Side-chain edits in an antibody Fv against a Bacillales helix-turn-helix protein

The site poses a problem of mixed chemistry. Leucines at the end of a helix lie beside a loop carrying asparagine, methionine and threonine, with both acidic and basic side chains close by. A binder has to cover the nonpolar surface without leaving polar groups cut off from water and unpartnered. The target is a helix-turn-helix domain-containing protein from Bacillales, and the binder is an antibody Fv. All structures and binding outcomes here are computed predictions, and none comes from an assay.

Target sequence: MVLGEQIKKHRKLLNMTQEDLCQKLKSTRHTVSKSQKNMIEPDISTLLKLSDIFGISLNELITGEKEFINNSKEMNV

Starting design: VH: QVQLVQSGAEVKKPGASVKVSCKAFGYTFTDHILHWVRQAPGQGLEWVGWINTDTGITKYAQKFQGRVTMTRDTSISTAYMELSRLRSDDTAVYYCARIDFGDDLPSLAVWGQGTMVTVSS VL: DIQMTQSPSSVSASVGDRVTIACRASQDISNRLNWYQQRPGKAPQLLIYAADSLESGVPSRFSGSGSGTDFTLTINSLQPEDFATYYCQQLSPDGSTFGGGTKLEIK

Modelled complex:
């Protein structure tokens, strides 16, 4: 599951520790750590917050693929 | 081997702009924030800002807000810092530096060699 | 905005001496403090991150301590290559601030 890796990557790309992210989410550092390891799945409300915090689409957050340059699909019909 | 290589020295007149480049080697460019830090001759280090190399999101020190623009070109693993409306006290060495997270805490572990920008009339 | 105050601004010492450099933050920064060494004409080099964690390849004569607002860099048994300028840094998502530096000179 790519979501945990995406959370970790984009957290670091905002210069944030896990503690910084948990404060923005009003969550615990333990919960943030488990989400980054794909041990729990964030609910829809949390995914929307993460998308907003990171400045990326929900699709990129979940799949790791940018919406306008998704070459992995290459089936543009 | 992780390395940051910066563009060469620049001499500018007051009122001009300068654009410094920082090319990354030996790592995935879009996985790490790049910081810009300057140092006037005989002075200390001064943080200018950082850029998220993946999204292009930036954060600037208040002192530089409105005069600095940080960009990147991911196709050539290169970041840029442009400073406009130059004045003599912008004379400094400008460094780019890569963020690393040791024990989940950020630090500037890899530095470019620096770019001297001289602003003189 | 978080201000970082280093003291002393300069210190004279001899090879073999023990030197202590202080850094004070204007507000609680937990352990988000880094130390850098800068030799003349060179880029800064990371010495210590997270207040007390030694960067890989840094000699064990360097150590860091502190939390909150008061931090210390200690250099035991100074070597000729340690005569340089030292900077503390706070680093948060909103930005970064460096201390004014401490120049360590040969006596």
């Amino acid at each position: 599951m790519v979501l945990g890796e995406q959370i970790k990557k984009h957290r670091k790309l905002l210069n944030m520790t896990q503690e910084d992210l948990c404060q923005k989410l009003k969550s615990t550092r333990h919960t943030v750590s488990k989400s980054q390891k794909n041990m729990i799945e964030p609910d829809i409300s949390t995914l929307l917050k993460l998308s907003d915090i990171f400045g990326i689409s929900l699709n990129e957050l979940i799949t790791g693929e940018k919406e306008f340059i998704n070459n992995s699909k290459e089936m543009n019909v | 081997q992780v390395q940051l290589v910066q563009s060469g020295a620049e001499v500018k007149k007051p009122g001009a702009s300068v654009k410094v480049s920082c090319k990354a080697f030996g790592y995935t460019f879009t996985d790490h924030i790049l910081h810009w830090v300057r140092q006037a001759p005989g002075q200390g280090l001064e943080w200018v800002g950082w850029i998220n190399t993946d999204t292009g999101i930036t954060k600037y020190a208040q002192k530089f807000q409105g005069r600095v623009t940080m960009t990147r070109d991911t196709s050539i693993s290169t970041a840029y810092m442009e400073l406009s409306r130059l004045r003599s006290d912008d004379t400094a060495v400008y460094y780019c530096a890569r963020i690393d997270f040791g024990d989940d805490l950020p630090s500037l572990a890899v530095w470019g060699q620096g770019t001297m920008v001289t602003v003189s009339s | 905005d978080i201000q970082m105050t280093q003291s002393p601004s300069s210190v004279s010492a001899s090879v073999g001496d023990r030197v202590t450099i202080a850094c004070r933050a204007s507000q609680d920064i937990s352990n988000r403090l880094n130390w850098y060494q800068q030799r003349p004409g060179k880029a800064p080099q990371l010495l210590i991150y997270a207040a007390d964690s030694l960067e890989s390849g840094v000699p064990s004569r360097f150590s860091g301590s502190g939390s909150g607002t008061d931090f210390t860099l200690t250099i035991n048994s100074l070597q000729p290559e340690d005569f340089a300028t030292y900077y503390c840094q706070q680093l948060s998502p909103d930005g970064s601030t460096f201390g004014g530096g401490t120049k360590l000179e040969i006596k």

Binder residues are marked HC for the heavy chain or LC for the light chain, and are numbered sequentially along each chain rather than by an antibody convention.

In the starting model, HC I33, W50, N52 and I57 cover the stretch from target L13 to N15, while HC F101, HC P106 and LC P93 gather around target N15. Salt bridges flank this patch: HC D54 pairs with target K9 and K66, HC D104 with target R11, and LC R32 with target D20. Each mutant is made from the best design so far, the incumbent, and compared with it.

Mutant 1. The predicted outcome for D to Y at HC position 31, with the starting design as the point of comparison, is a wash. The aspartate in CDR-H1 only grazes target K9 and L13, whereas the tyrosine rests against K9. An aromatic ring can pack well along a lysine's hydrocarbon stem, but the contact seems to be worth little here. The starting design remains the incumbent.

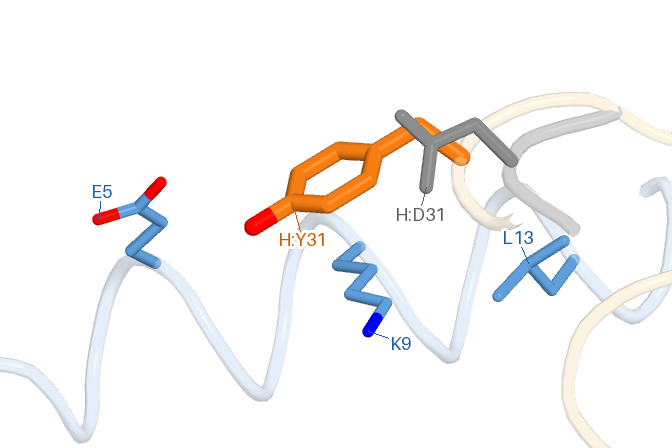
D to Y at HC position 31, with the old side chain in gray, the new one in orange, and target E5, K9 and L13 in blue. These views use one predicted model apiece and draw its polar contacts as dashes; some don't hold up in repeat predictions, and the text doesn't count them.

Mutant 2. Modelling of F to Q at HC position 101 places it far below the incumbent. The phenylalanine in CDR-H3 lies against target K12, N15 and M16. With glutamine the complex cannot be modelled reliably, so there are no new contacts to read. A flexible, polar amide is presumably a poor substitute for the broad face of a ring, and the edit is dropped.

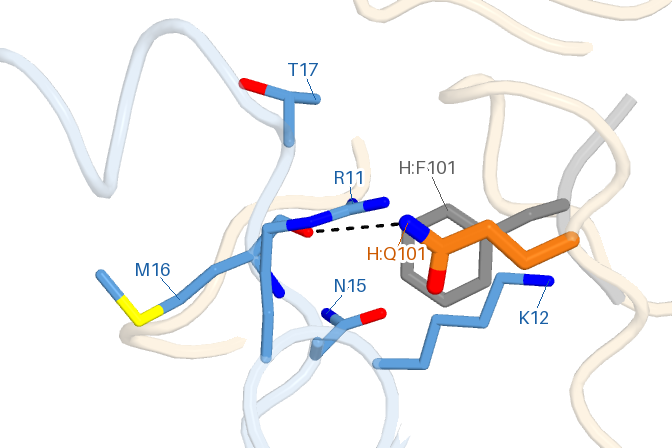
F to Q at HC position 101, with target R11, K12, N15, M16 and T17.

Mutant 3. Taken on its own, R to Y at LC position 32 is predicted to disfavor binding. The arginine in CDR-L1 hydrogen-bonds to target T17 and forms a salt bridge with target D20. Tyrosine still bonds to T17 and also packs against it, but the salt bridge goes, as does the contact of HC W50 with target N15. Losing the charge pair is the likely cost, and arginine stays.

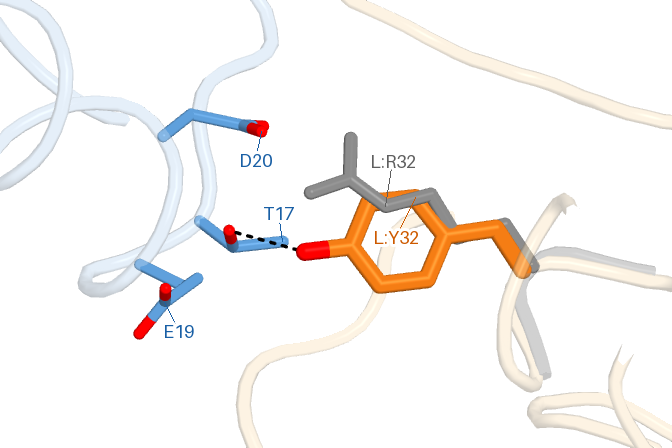
R to Y at LC position 32, with target T17, E19 and D20.

Mutant 4. With I to V at HC position 99, predicted affinity rises above the incumbent's. Both side chains, at the base of CDR-H3, only brush target N15, and the differences appear around them. HC H35 gains a hydrogen bond to N15, while the LC S92 backbone loses its bond to that residue and LC R32 loses its bond to target T17. Removing a carbon may let the asparagine settle differently between the chains. The valine mutant becomes the incumbent.

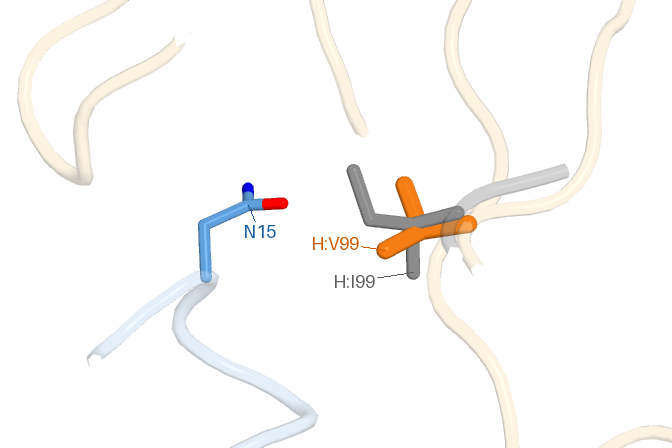
I to V at HC position 99, with target N15.

Mutant 5. The mutant with S to T at LC position 92 is predicted to be about as good a binder as the incumbent. In this background the CDR-L3 serine makes only a marginal contact with target N15, and threonine does the same. The added methyl group appears to find nothing useful to cover, so serine is kept.

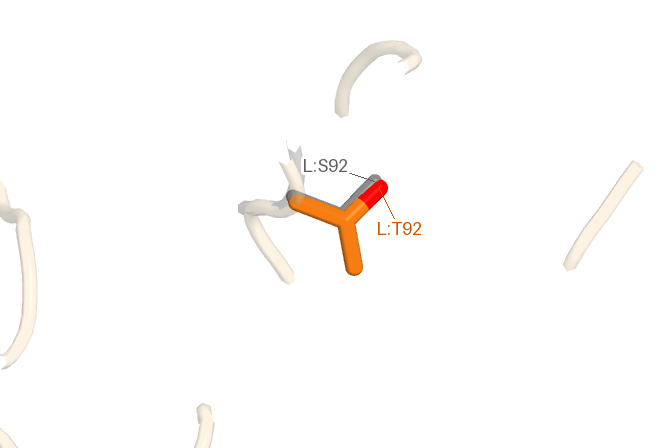
S to T at LC position 92, with no target residue near enough to be drawn.

Mutant 6. Against the incumbent, the computed outcome for V to S at HC position 99 is a gain. Serine, like valine, hardly reaches target N15, but the asparagine's partners change again. HC P106 packs against it and the LC S92 backbone recovers its hydrogen bond, while the bond from HC H35 disappears. A smaller, more polar residue may suit the space beside this amide, with the benefit arising through its neighbors. HC S99 is carried forward.

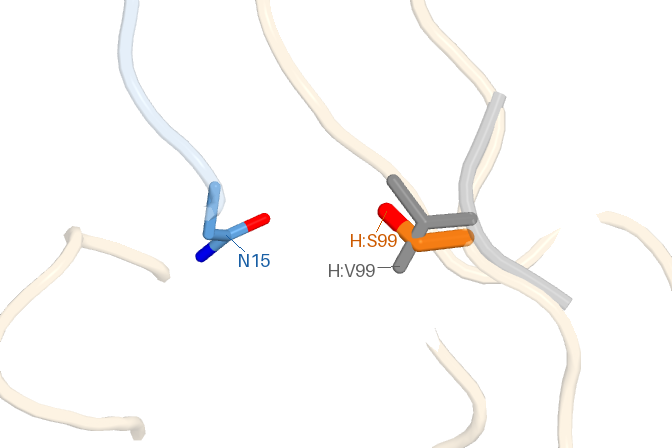
V to S at HC position 99, with target N15.

Mutant 7. The prediction for D to Q at HC position 104 places it below the incumbent. This CDR-H3 aspartate forms a salt bridge with target R11, lies against target T17 and Q18, and hydrogen-bonds to the Q18 backbone. Glutamine is left with only a hydrogen bond to Q18. Being neutral and longer, it probably matches neither the charge nor the spacing that suits the short carboxylate. Aspartate stays.

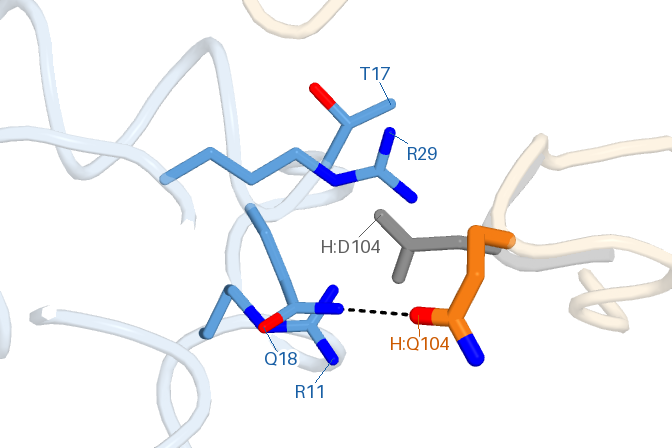
D to Q at HC position 104, with target R11, T17, Q18 and R29.

Mutant 8. By itself, F to W at HC position 101 appears neutral for predicted binding. Tryptophan preserves the packing against target K12, N15 and M16 and extends it to T17. Meanwhile HC L105 loses its packing against target T17, and HC D104 its packing against target Q18. The larger ring seems to gain about as much as its neighbors give up, and the incumbent keeps phenylalanine.

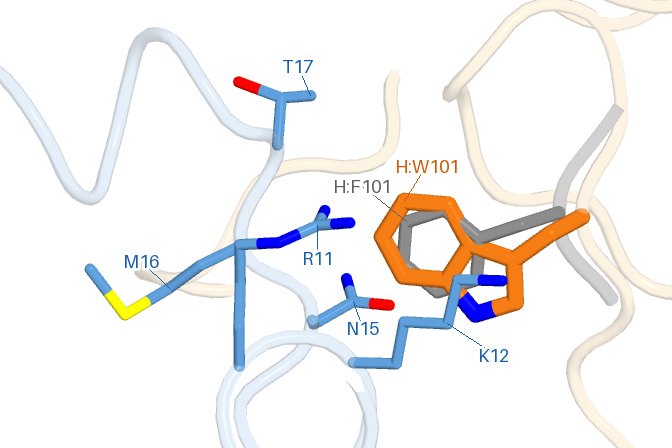
F to W at HC position 101, with target R11, K12, N15, M16 and T17.

Mutant 9. With I to L at HC position 33, modelled affinity stays roughly level with the incumbent's. The CDR-H1 isoleucine touches target L13, L14 and N15, whereas leucine keeps only L13 and N15. HC I57 also comes away from target L14, and HC L105 from target T17. The thinner packing does not explain the even result, though the edit does conserve size and hydrophobicity. It is not carried forward.

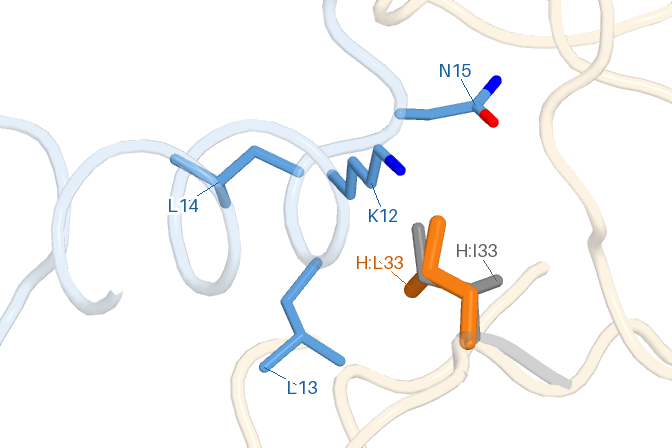
I to L at HC position 33, with target K12, L13, L14 and N15.

Mutant 10. The edit R to Y at LC position 32, now made alongside HC S99, is predicted to give a far worse binder than the incumbent. Here the arginine's contact is its salt bridge with target D20. Tyrosine packs against and hydrogen-bonds to both target T17 and D20, and HC D104 gains a salt bridge with target R29. These additions do not account for so large a drop. Since tyrosine loses in both backgrounds, the simplest inference is that D20 prefers a positive partner. Arginine is retained.

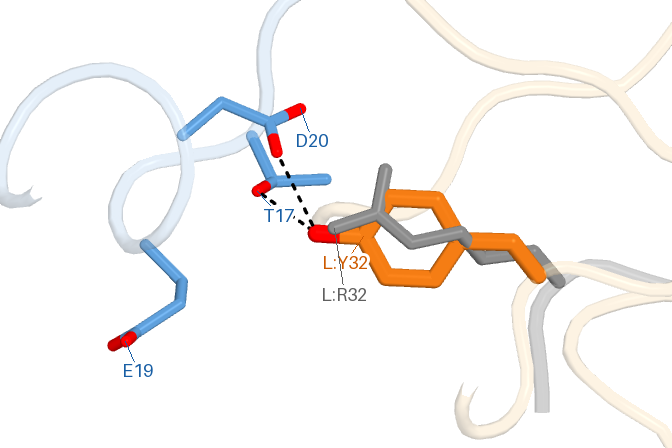
R to Y at LC position 32, with target T17, E19 and D20.

Mutant 11. The predicted outcome for P to Q at HC position 106, relative to the incumbent, is a large loss. The proline sits against target N15, and the glutamine mutant yields no dependable model of the complex. Proline restricts the backbone, so the edit may disturb the shape of CDR-H3 as well as remove a compact packing surface. The incumbent stands.

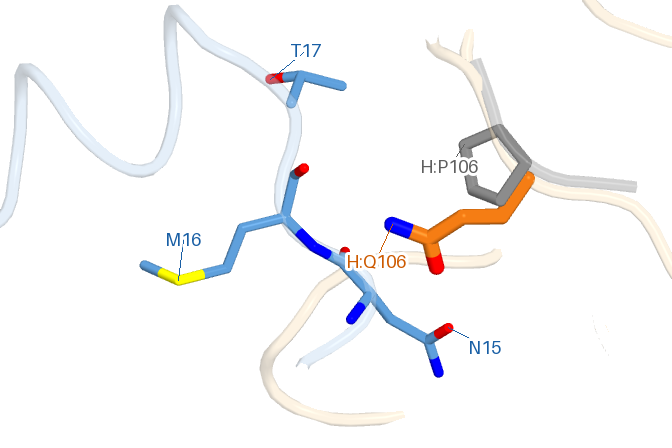
P to Q at HC position 106, with target N15, M16 and T17.

Mutant 12. Modelling of N to V at HC position 52 puts it far below the incumbent. The CDR-H2 asparagine packs against target L13 and hydrogen-bonds to its backbone. The mutant's placement on the target is too uncertain to assign contacts. Valine is nonpolar and branches close to the main chain, so it may fit poorly against the helix end or alter the binder's own loop. Asparagine stays.

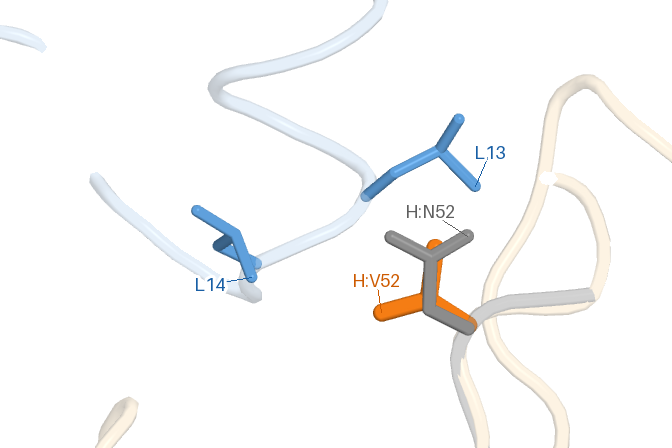
N to V at HC position 52, with the mutant laid onto the earlier design's pose and target L13 and L14 drawn.

Mutant 13. Taken alone, F to Y at HC position 101 is expected to weaken binding. Tyrosine keeps the ring's contacts with target K12 and N15 and adds hydrogen bonds to the backbone of target K12 and M16, but it no longer packs against M16. The new bonds may not repay the lost packing and the cost of taking a hydroxyl out of water. The edit is set aside.

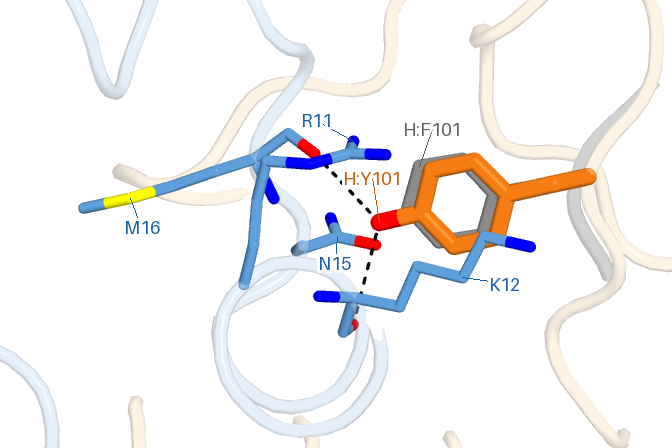
F to Y at HC position 101, with target R11, K12, N15 and M16.

Mutant 14. With S to D at LC position 92, computed affinity remains about level with the incumbent's. Both residues hydrogen-bond to target N15 through their main chain. A contact that does not use the side chain would explain why this position tolerates a negative charge, and it is consistent with the earlier tolerance of threonine. Serine remains in place.

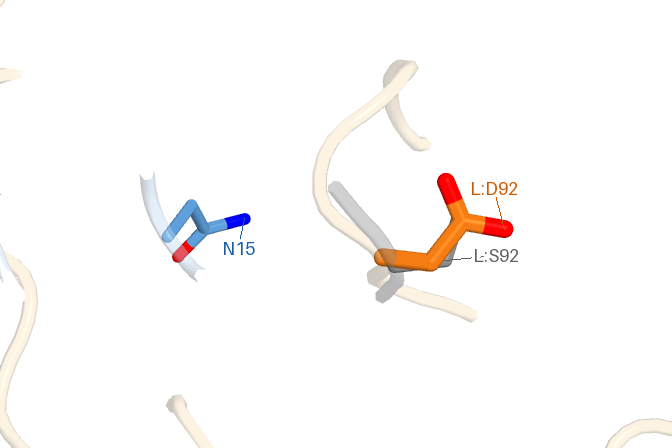
S to D at LC position 92, with target N15.

Mutant 15. The mutant with S to Q at HC position 99 is predicted to be a worse binder than the incumbent. Where serine only skims target N15, glutamine packs against it and makes a hydrogen bond. However, HC P106 loses its contact with N15, and HC L105 its contact with target T17. Together with the order of isoleucine, valine and serine, this suggests that bulk here hinders the seating of CDR-H3, even when that bulk is polar. Serine is kept.

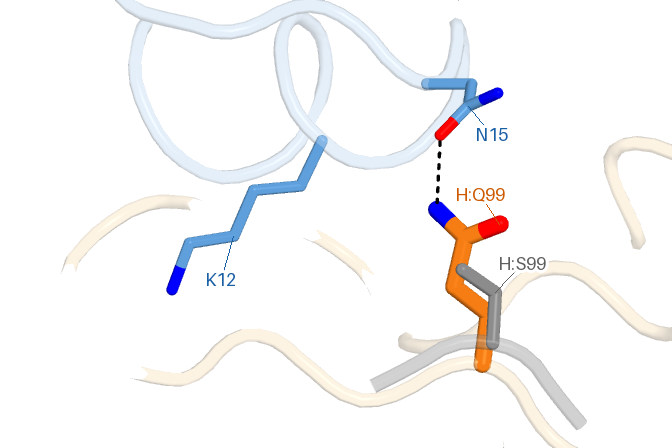
S to Q at HC position 99, with target K12 and N15.

Mutant 16. Compared with the incumbent, the modelled outcome for I to A at HC position 33 is a gain. Isoleucine spans target L13, L14 and N15, while alanine touches only L13. HC H35 regains its hydrogen bond to target N15, although HC P106 stops packing there, the LC S92 backbone loses its bond to N15, and HC N52 loses its bond to the target L13 backbone. The contacts alone do not explain the improvement. Since equally bulky leucine changes little, relief of crowding is a plausible reason. The alanine mutant becomes the incumbent.

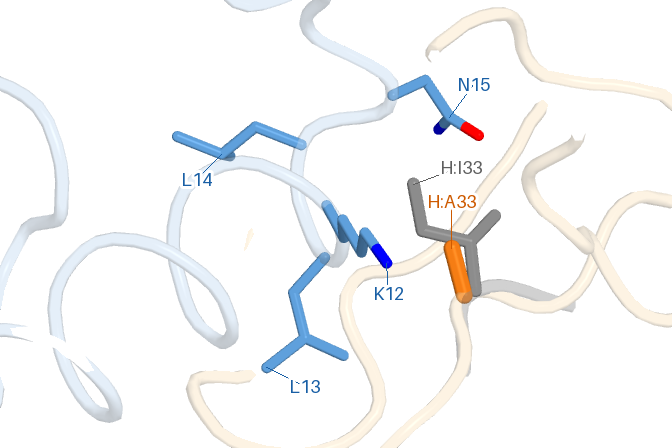
I to A at HC position 33, with target K12, L13, L14 and N15.

Mutant 17. The prediction for F to L at HC position 101 places it far below the incumbent. Leucine still packs against target K12 and N15, and its backbone hydrogen-bonds to K12, but the contact with target M16 is gone. HC P106 returns to target N15, while HC W50 and LC P93 come away from it and HC A33 leaves target L13. Hydrophobicity alone seems insufficient without a flat ring that reaches the methionine. Phenylalanine stays.

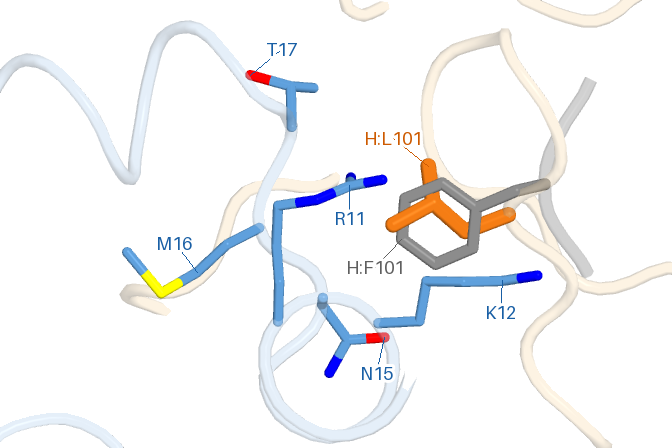
F to L at HC position 101, with target R11, K12, N15, M16 and T17.

The best design overall is mutant 16, which differs from the start by I to A at HC position 33 and I to S at HC position 99. It is predicted to bind far better than the starting design, and its interface is modelled with confidence.

Final design: VH: QVQLVQSGAEVKKPGASVKVSCKAFGYTFTDHALHWVRQAPGQGLEWVGWINTDTGITKYAQKFQGRVTMTRDTSISTAYMELSRLRSDDTAVYYCARSDFGDDLPSLAVWGQGTMVTVSS VL: DIQMTQSPSSVSASVGDRVTIACRASQDISNRLNWYQQRPGKAPQLLIYAADSLESGVPSRFSGSGSGTDFTLTINSLQPEDFATYYCQQLSPDGSTFGGGTKLEIK

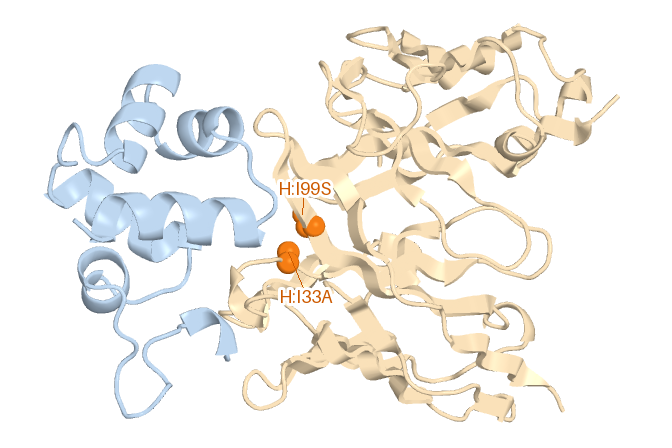
The whole final complex, with the target in pale blue, the binder in pale orange, and the side chains that differ from the start as orange spheres.

The predictions favor a binder that surrounds target N15 without crowding it. In the final model, HC H35 and now HC S99 hydrogen-bond to this asparagine, while HC W50, HC F101 and LC P93 pack around it. Small side chains do best at HC positions 33 and 99. HC position 101 calls for an aromatic ring that packs across target K12, N15 and M16, with phenylalanine and tryptophan about equal. Next to this center, HC A33 and N52 cover target L13, and HC W50 and I57 cover target L14.

At the edges, the predictions favor complementary charges: aspartate at HC position 104 for target R11, and arginine at LC position 32 for target D20. HC D54 pairs with target K9 and K66 but also lies near the like charge of target E60, and no mutant tests it. HC N52 and P106 are worth keeping, although the final model lacks the former's hydrogen bond and the latter's packing, which suggests that their value may lie partly in loop shape. HC position 31 and LC position 92 tolerate the edits tried.

The changes to avoid, on these predictions, are added bulk at HC position 99, neutral replacements for the tested salt bridges, and glutamine, leucine or tyrosine at HC position 101. An extra hydrogen bond tends to be a poor trade at this site when it costs a charge pair or the packing around the target's loop.